How does a small protein grip a surface where nonpolar patches lie among charged side chains? That is the problem posed by this site on a phosphinothricin N-acetyltransferase from a bioreactor metagenome. Leucine, alanine and proline offer carbon to cover, while lysine, arginine and acidic residues nearby need water or a suitable partner.

The target sequence is: MIRKAMLADAPAIAKIYEYYVLETTITYEVEPPDAKEMSNRWKNISANYPYLVMEEKGRVIGYAYAARFRERKAFDPTTEVSIYLDKDYCADGRGPMLMKALFKELEAYPYATAVACISSNNEFSAKFCKKVGFHYVGTLENVGYKKNQWLGLAEYTKKLGGWEKHR

The starting design, a 66-residue minibinder, is: KEEIISLLKKVKNQKEFQKAAPIVAKYVEENLSGQDKIDGLHFIYALEEYYTKADVNFFISFLEEQ

Here is the predicted structure of the unmutated complex.
């Protein structure tokens, strides 16, 4: 089941994200935020953007959200999207299903472009982005450093319905 | 409030939480209002369905802020 995130989801969201912070180069955060910090991030994001969770048998197994892309006003038509699945639930079409639900929620918003930024060595996320309709734009090479390696930031974009509805 | 938090600190599994849930729900319904009441009831529903120690501890922290 895919639904809007709630305050009570914060511990599960933090636990899912903690794995990626500590054990991978998929995110460039190096210190995992706790449930309180994740709840604050959720409150700030969900004030203006969709923030969804995927739940199976009462367990939150993934989350996805849209957020502000850049501060300057000219970037207002663009949103940056993020998705994380519980490490044990990364198969069986769950990622595409959750991201498609996020894009459906975004139809009520005036955004024209979605951006996804992923680690340059993350082949799974690169294939995922293409599967859900993103196209590759380019990589900022060697802009991050984590787990004793230099990492690039691969940039993907997808056209949203807001081109005609931009305010 | 102190009695509810003490009760929750003793919970060690889903069955124990399910036994406590009616008492905790009554407290939330009688003592919280607006979004805080909605959030409190969501915590209880989620924990009745799927218990973790981290979720109970976060719920305790939520109650302590009320």
């Amino acid at each position: 089941m895919i639904r809007k995130a709630m305050l009570a989801d914060a511990p599960a969201i933090a636990k899912i994200y903690e794995y990626y912070v500590l054990e991978t180069t998929i995110t460039y955060e190096v210190e995992p935020p706790d449930a309180k910090e994740m709840s604050n991030r959720w409150k700030n994001i969900s004030a203006n953007y969709p923030y969804l969770v995927m739940e199976e048998k009462g367990r939150v197994i993934g989350y996805a959200y849209a957020a502000r892309f850049r501060e300057r006003k000219a970037f207002d038509p663009t949103t940056e999207v993020s998705i994380y699945l519980d490490k044990d639930y990364c198969a069986d079409g769950r990622g595409p299903m959750l991201m498609k639900a996020l894009f459906k929620e975004l139809e009520a918003y005036p955004y024209a472009t979605a951006v996804a930024c992923i680690s340059s060595n993350n082949e799974f996320s690169a294939k995922f982005c293409k599967k859900v309709g993103f196209h590759y734009v380019g990589t900022l090479e060697n802009v991050g450093y984590k787990k004793n390696q230099w990492l690039g930031l691969a940039e993907y974009t997808k056209k949203l319905g807001g081109w005609e509805k931009h305010r | 409030k102190e009695e509810i938090i003490s009760l929750l600190k003793k919970v060690k599994n889903q069955k124990e939480f399910q036994k406590a849930a009616p008492i905790v729900a009554k407290y939330v319904e009688e003592n919280l209002s607006g979004q805080d009441k909605i959030d409190g009831l969501h915590f209880i529903y989620a924990l009745e369905e799927y218990y973790t120690k981290a979720d109970v501890n976060f719920f305790i922290s939520f109650l302590e802020e009320q």

Every structure and binding effect described here comes from computation, and none from measurement at the bench. The binder faces the target with helices 3 and 4 and the loop between them. Each step makes one or more replacements in the incumbent, the best design so far, and is judged against it.

Problem: If we introduce F62S, should we expect the binder to improve?

Solution: No, expect a decline. F62, in binder helix 4, rests against target L7, and with serine there the binder has no reliably predicted placement. A small hydroxyl side chain probably cannot cover the leucine as a phenyl ring does.

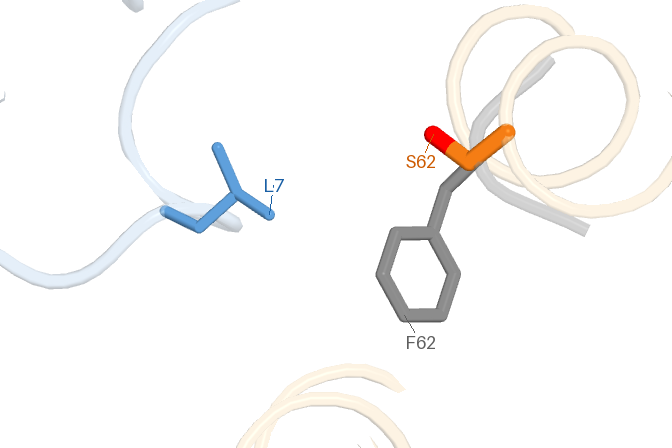
F62S beside target L7, with the variant overlaid on the earlier pose, the old side chain gray, the new one orange and the target blue. The close-ups each come from a single predicted structure, whose polar contacts are dashed; only those that persist from model to model count as bonds in the text.

Problem: How would Y50E change the binder's engagement with the target?

Solution: It is predicted to weaken engagement. Y50, in the binder's loop, lies against target G58 and R59. Glutamate might seem a natural partner for arginine, but the variant's position on the target is uncertain, so there is no evidence of a salt bridge to make up for the lost ring.

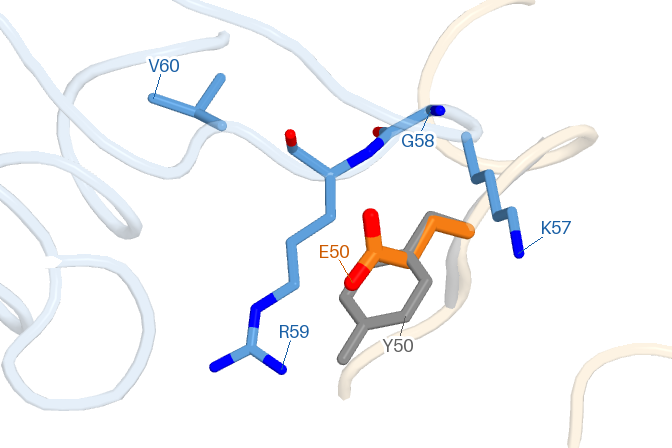
Y50E, overlaid on the earlier pose, near target K57, G58, R59 and V60.

Problem: Does the F58T variant lose affinity for the target?

Solution: Yes, predicted affinity is lost. From binder helix 4, F58 reaches into a nonpolar patch formed by target L7, A10, P11 and A35. Threonine is likely too short and polar to span this patch, and the variant yields no dependable model of the complex.

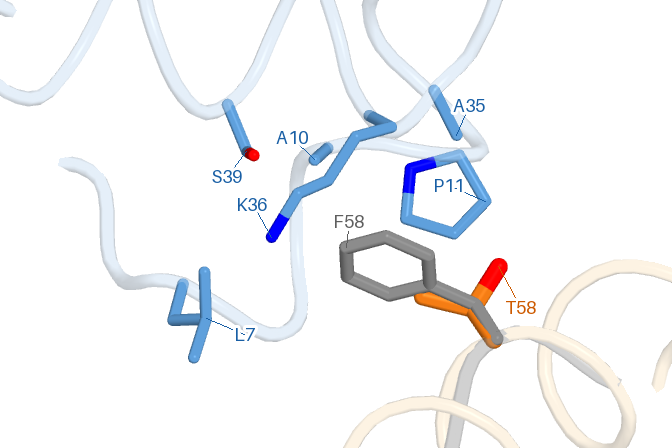
F58T, overlaid on the earlier pose, among target L7, A10, P11 and A35.

Problem: Is E65I affinity-enhancing, affinity-reducing or affinity-neutral?

Solution: Affinity-reducing, by prediction. E65, near the end of binder helix 4, forms a salt bridge with target K36. Isoleucine has no charge to offer the lysine, which may explain the decline, although the variant's own contacts cannot be established.

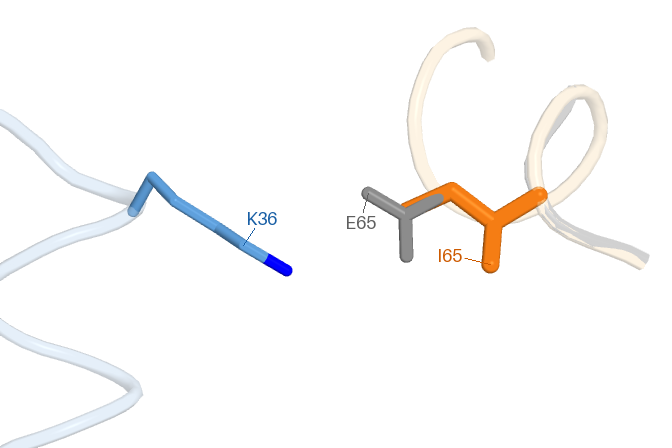
E65I, overlaid on the earlier pose, beside target K36.

Problem: Is binding better after F58S, or not?

Solution: It is predicted to be worse. Serine removes the binder ring that meets target L7, A10, P11 and A35, and again the placement becomes doubtful. Together with the threonine result, this suggests that the patch needs more nonpolar bulk than a small alcohol supplies.

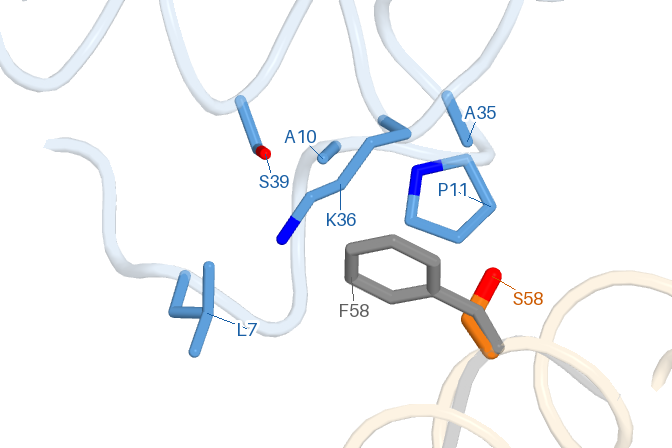
F58S, overlaid on the earlier pose, among target L7, A10, P11 and A35.

Problem: Does Y50N together with A54I favor or disfavor binding?

Solution: It is predicted to do neither, and the starting design remains the incumbent. Beforehand, binder Y50 leans on target G58 and R59, while A54 in binder helix 4 just grazes target P11. The variant cannot be placed with confidence, so contacts do not explain the tie. Both replacements may be harmless, or one may offset the other.

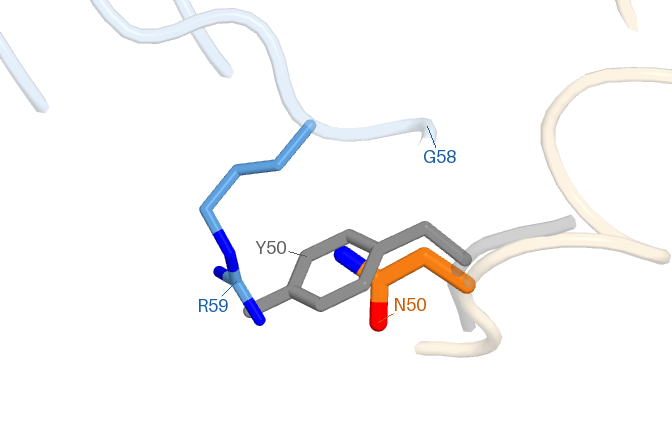
Y50N beside target G58 and R59.

Problem: If we introduce E49N, should we expect a better binder?

Solution: Yes, improvement is expected. E49, in binder helix 3, sits against target G58 but brings its negative charge close to target E55. The neutral asparagine only brushes target K57 and G58, so the gain probably comes from relieving repulsion. E49N is carried forward in the new incumbent.

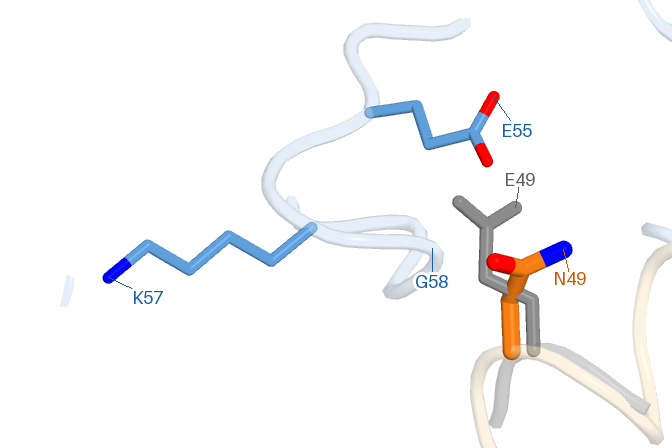
E49N near target E55, K57 and G58.

Problem: How would Y50H and A54D together change engagement with the target?

Solution: They weaken the modelled engagement. Histidine in the binder's loop lies against target R59, as tyrosine does in the incumbent, and binder D54 skims target P11, as alanine does. Such similar contacts leave the decline unexplained, and it cannot be assigned to either replacement alone.

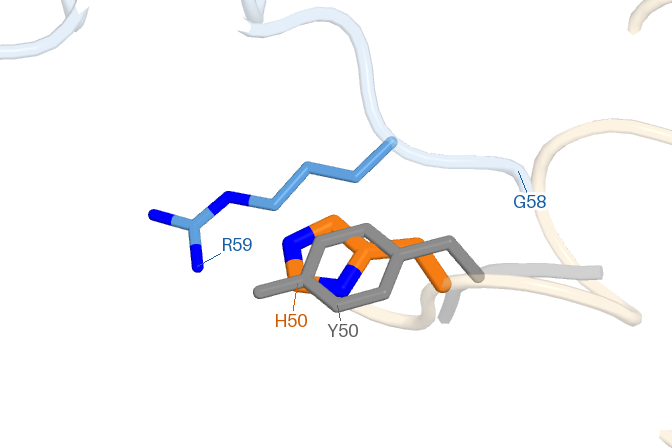
Y50H beside target G58 and R59.

Problem: Does the Y50W variant lose affinity for the target?

Solution: Yes, a loss is predicted. Tryptophan keeps the loop's contact with target R59. Elsewhere, binder H42 gains a hydrogen bond to target R3 and a contact with target A8, and binder Y45 gains a hydrogen bond to target E55. These additions do not account for the result, and they show that a busier interface need not be a better one.

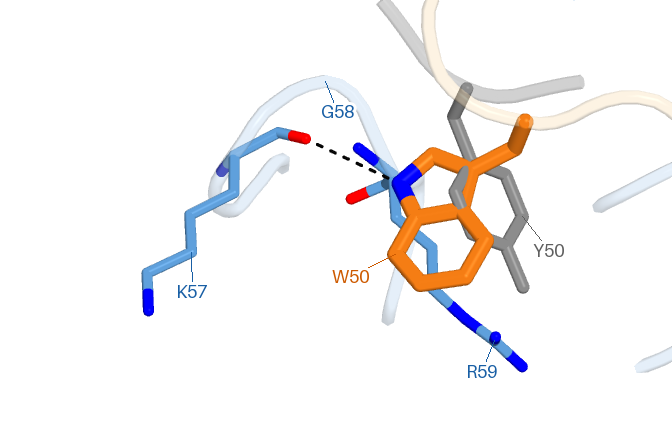
Y50W near target K57, G58 and R59.

Problem: Is the pair D55L and V56I affinity-enhancing, affinity-reducing or affinity-neutral?

Solution: Strongly affinity-enhancing, by prediction. Both positions lie in binder helix 4. D55 sets a carboxylate against the nonpolar ring of target P11, whereas leucine covers that proline and extends to target A8. Neither valine nor isoleucine at binder position 56 keeps a steady contact with the target. Trading charge for hydrocarbon over a nonpolar surface is a plausible cause, but no variant separates the two replacements. Both enter the incumbent.

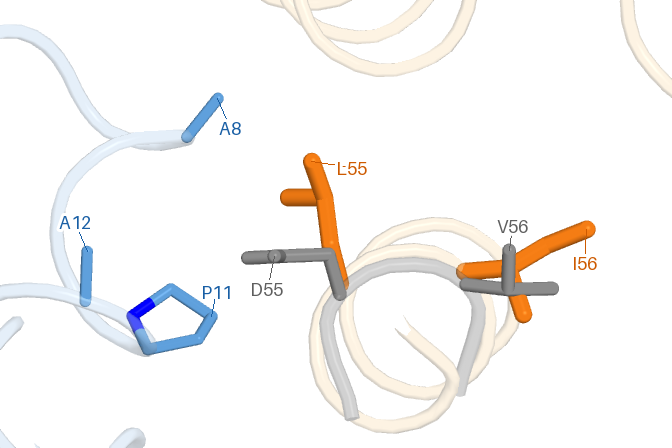
D55L and V56I with target A8, P11 and A12.

Problem: Is binding better after A46M, or not?

Solution: Better, according to the prediction. A46, in binder helix 3, makes no lasting contact with the target. Methionine reaches target G58, and binder N49 now settles against target K57. Glycine leaves its backbone accessible, and a long, flexible side chain may fill the space above it. A46M is carried forward.

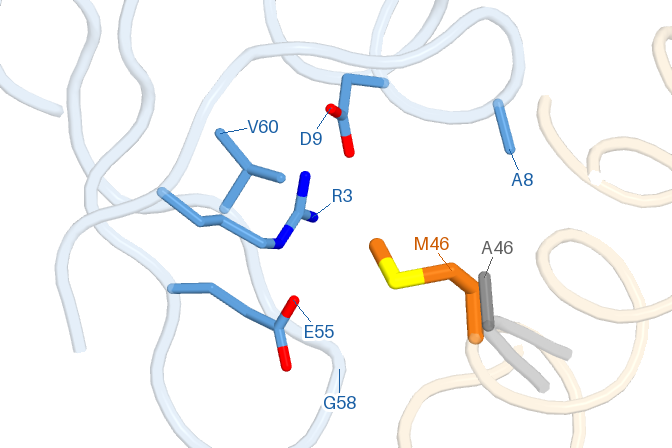
A46M among target R3, A8, D9, E55, G58 and V60.

Problem: Does Y50K favor or disfavor binding to the target?

Solution: It strongly disfavors predicted binding. In the incumbent, Y50 rests on target G58 and R59, whereas lysine puts a positive charge near that arginine. Binder L55 also loses touch with target A8, though binder H42 gains contact with it and binder N49 with target G58. Repulsion on top of lost ring packing is the likely cost.

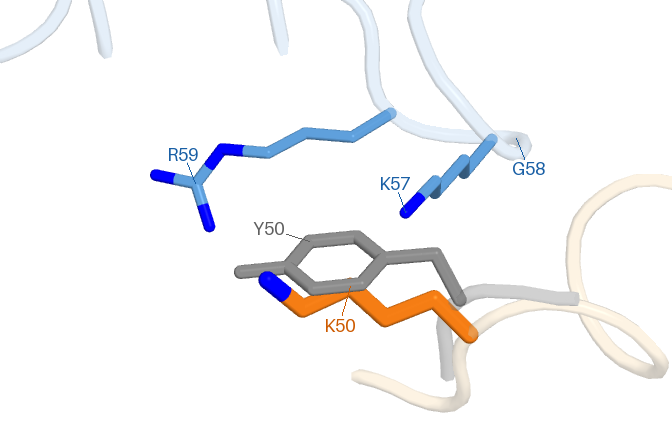
Y50K near target K57, G58 and R59.

Problem: If we introduce D39V and F58Y, should we expect the binder to improve?

Solution: No, expect a steep decline. D39 in binder helix 3 touches target L7, and binder F58 occupies the patch of target L7, A10, P11 and A35. No trustworthy arrangement emerges for the variant. Tyrosine's hydroxyl may be unwelcome in such nonpolar surroundings, but valine, which tends to suit helices poorly, could also be responsible.

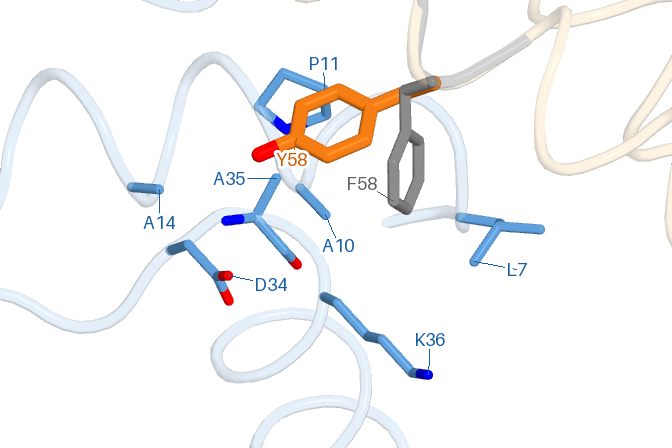
F58Y, overlaid on the earlier pose, among target L7, A10, P11, A14 and A35.

Problem: How would F43L change the binder's engagement with the target?

Solution: It is expected to weaken engagement greatly. F43, in binder helix 3, presses against target L7 and A8, and with leucine the binder's placement becomes unclear. Since leucine is also nonpolar, the position seems to depend on the size or flat shape of the ring.

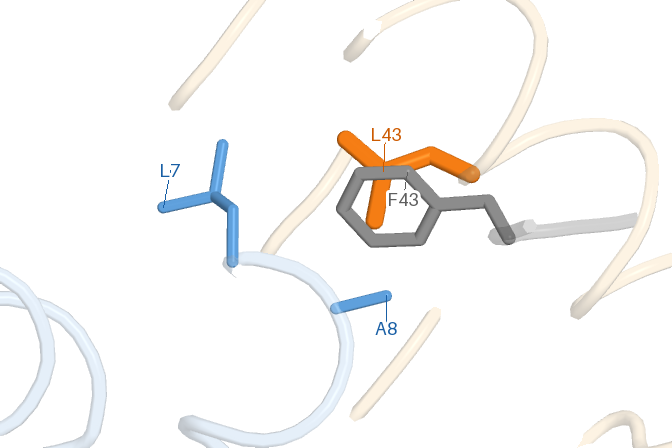
F43L beside target L7 and A8.

Problem: Does the L55W variant lose affinity for the target?

Solution: Yes, and the computed loss is large. Binder L55 fits against target A8 and P11, while the tryptophan variant has no convincing bound arrangement. The broad, rigid indole may simply be too big for the space between binder helix 4 and the target helix.

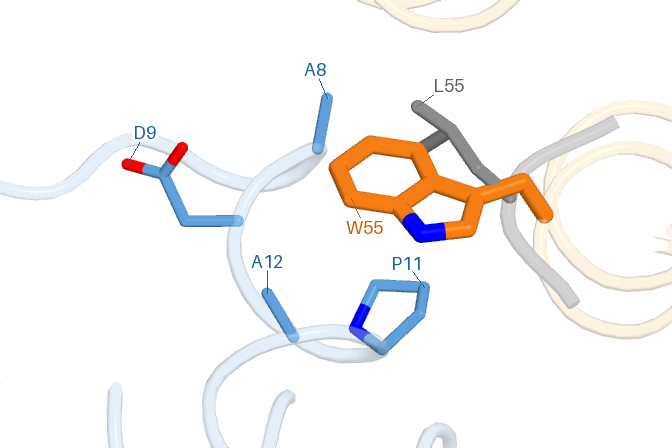
L55W near target A8, D9, P11 and A12.

Problem: Is M46L affinity-enhancing, affinity-reducing or affinity-neutral?

Solution: Affinity-neutral, by prediction. Leucine in binder helix 3 keeps methionine's contact with target G58 and adds target A8. Binder H42 gains a hydrogen bond to target R3, while binder L55 slips off target A8. These shifts may balance, suggesting that either nonpolar side chain serves here. The incumbent keeps methionine.

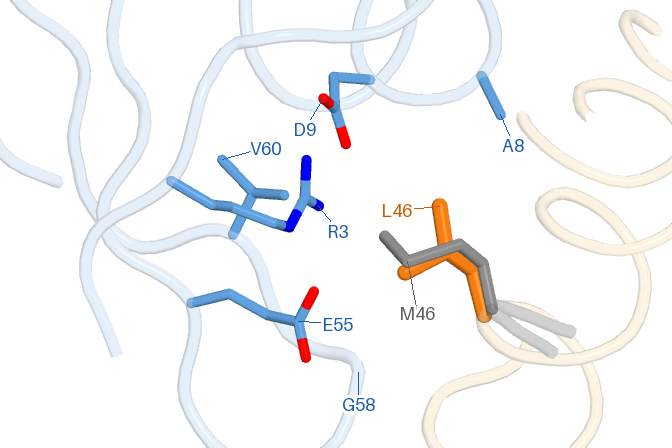
M46L among target R3, A8, D9, E55, G58 and V60.

Problem: Is binding better after Y45K with A54D, or not?

Solution: Not better, as predicted binding is about the same. Y45 in binder helix 3 hydrogen bonds to target E55, whereas lysine finds no steady partner. Binder D54 keeps alanine's glancing contact with target P11 and also grazes target K15. Binder Y50 gains a hydrogen bond to target R59, but binder M46 and Y50 come away from target G58, and binder N49 from target K57. Gains may offset losses, and neither replacement is kept.

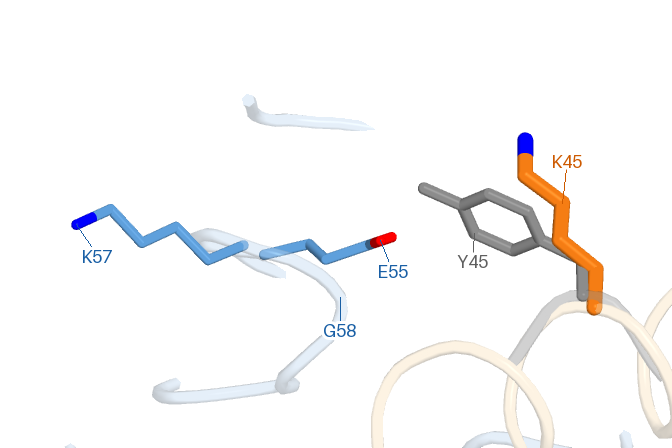
Y45K near target E55, K57 and G58.

Problem: Does Y45Q favor or disfavor binding to the target?

Solution: It is predicted to disfavor binding. Glutamine gives up tyrosine's hydrogen bond to target E55 and holds no contact of its own. Binder M46 shifts from target G58 to A8, and binder N49 leaves target K57. Tyrosine may help seat this edge of the interface, though the preceding tie shows that its loss can be tolerated in another combination.

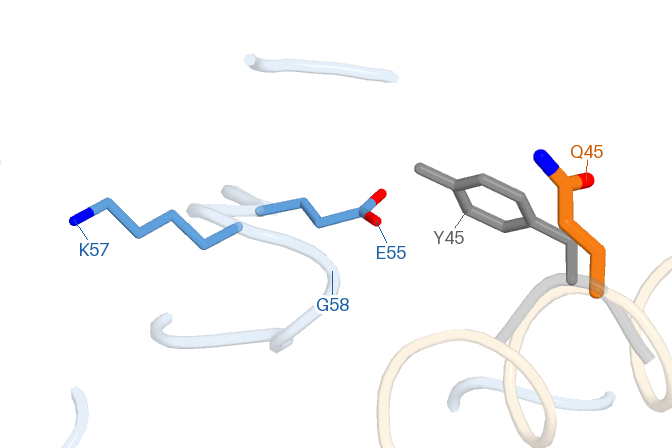
Y45Q near target E55, K57 and G58.

Problem: If we introduce H42D, should we expect the binder to improve?

Solution: No, expect no meaningful change. At this position in binder helix 3, histidine and aspartate both lie against target M6. Binder M46 also picks up target M6, while binder N49 loses target K57. The contact appears not to require histidine's ring, and the incumbent stays as it is.

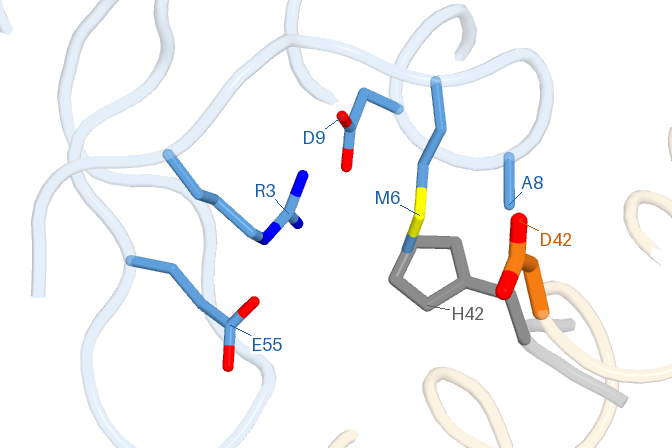
H42D among target R3, M6, A8, D9 and E55.

The best design overall carries A46M, E49N, D55L and V56I. It is predicted to bind far better than the starting design, and its interface is modelled with confidence.

Its sequence is: KEEIISLLKKVKNQKEFQKAAPIVAKYVEENLSGQDKIDGLHFIYMLENYYTKALINFFISFLEEQ

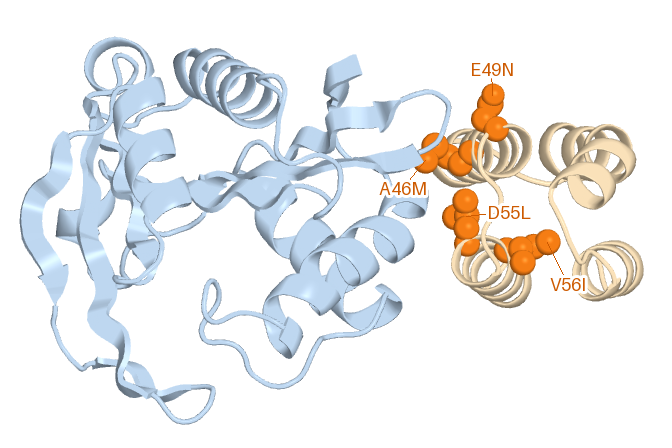
The whole final complex, with the target pale blue, the binder pale orange and the side chains that differ from the start as orange spheres.

What, then, does this target want from a binder? The predictions favor closely fitted nonpolar cover over target L7, A8, A10, P11 and A35, supplied by binder F43, F58 and F62 and by L55, which arrives together with I56. Size and shape appear to matter. Small polar residues at binder positions 58 and 62 fare worse, and leucine at 43 or tryptophan at 55 fares far worse. Binder D39 and H42 border this area at target L7 and M6. Position 42 tolerates aspartate, while the separate role of position 39 is untested.

Around target E55 to R59, the predictions favor uncharged binder side chains: methionine or leucine at 46 to reach target G58, asparagine at 49 beside target K57, tyrosine at 50 against target G58 and R59, and tyrosine at 45 to hydrogen bond with target E55. Each tyrosine is replaced without predicted cost only in a paired step. Glutamate is also preferred to isoleucine at binder position 65 in the starting design, although its salt bridge is not among the final contacts. Along with poorly sized side chains on the nonpolar patch, the predictions advise against bringing like charges together, as with an acid at binder position 49 near target E55 or a lysine at binder position 50 near target R59.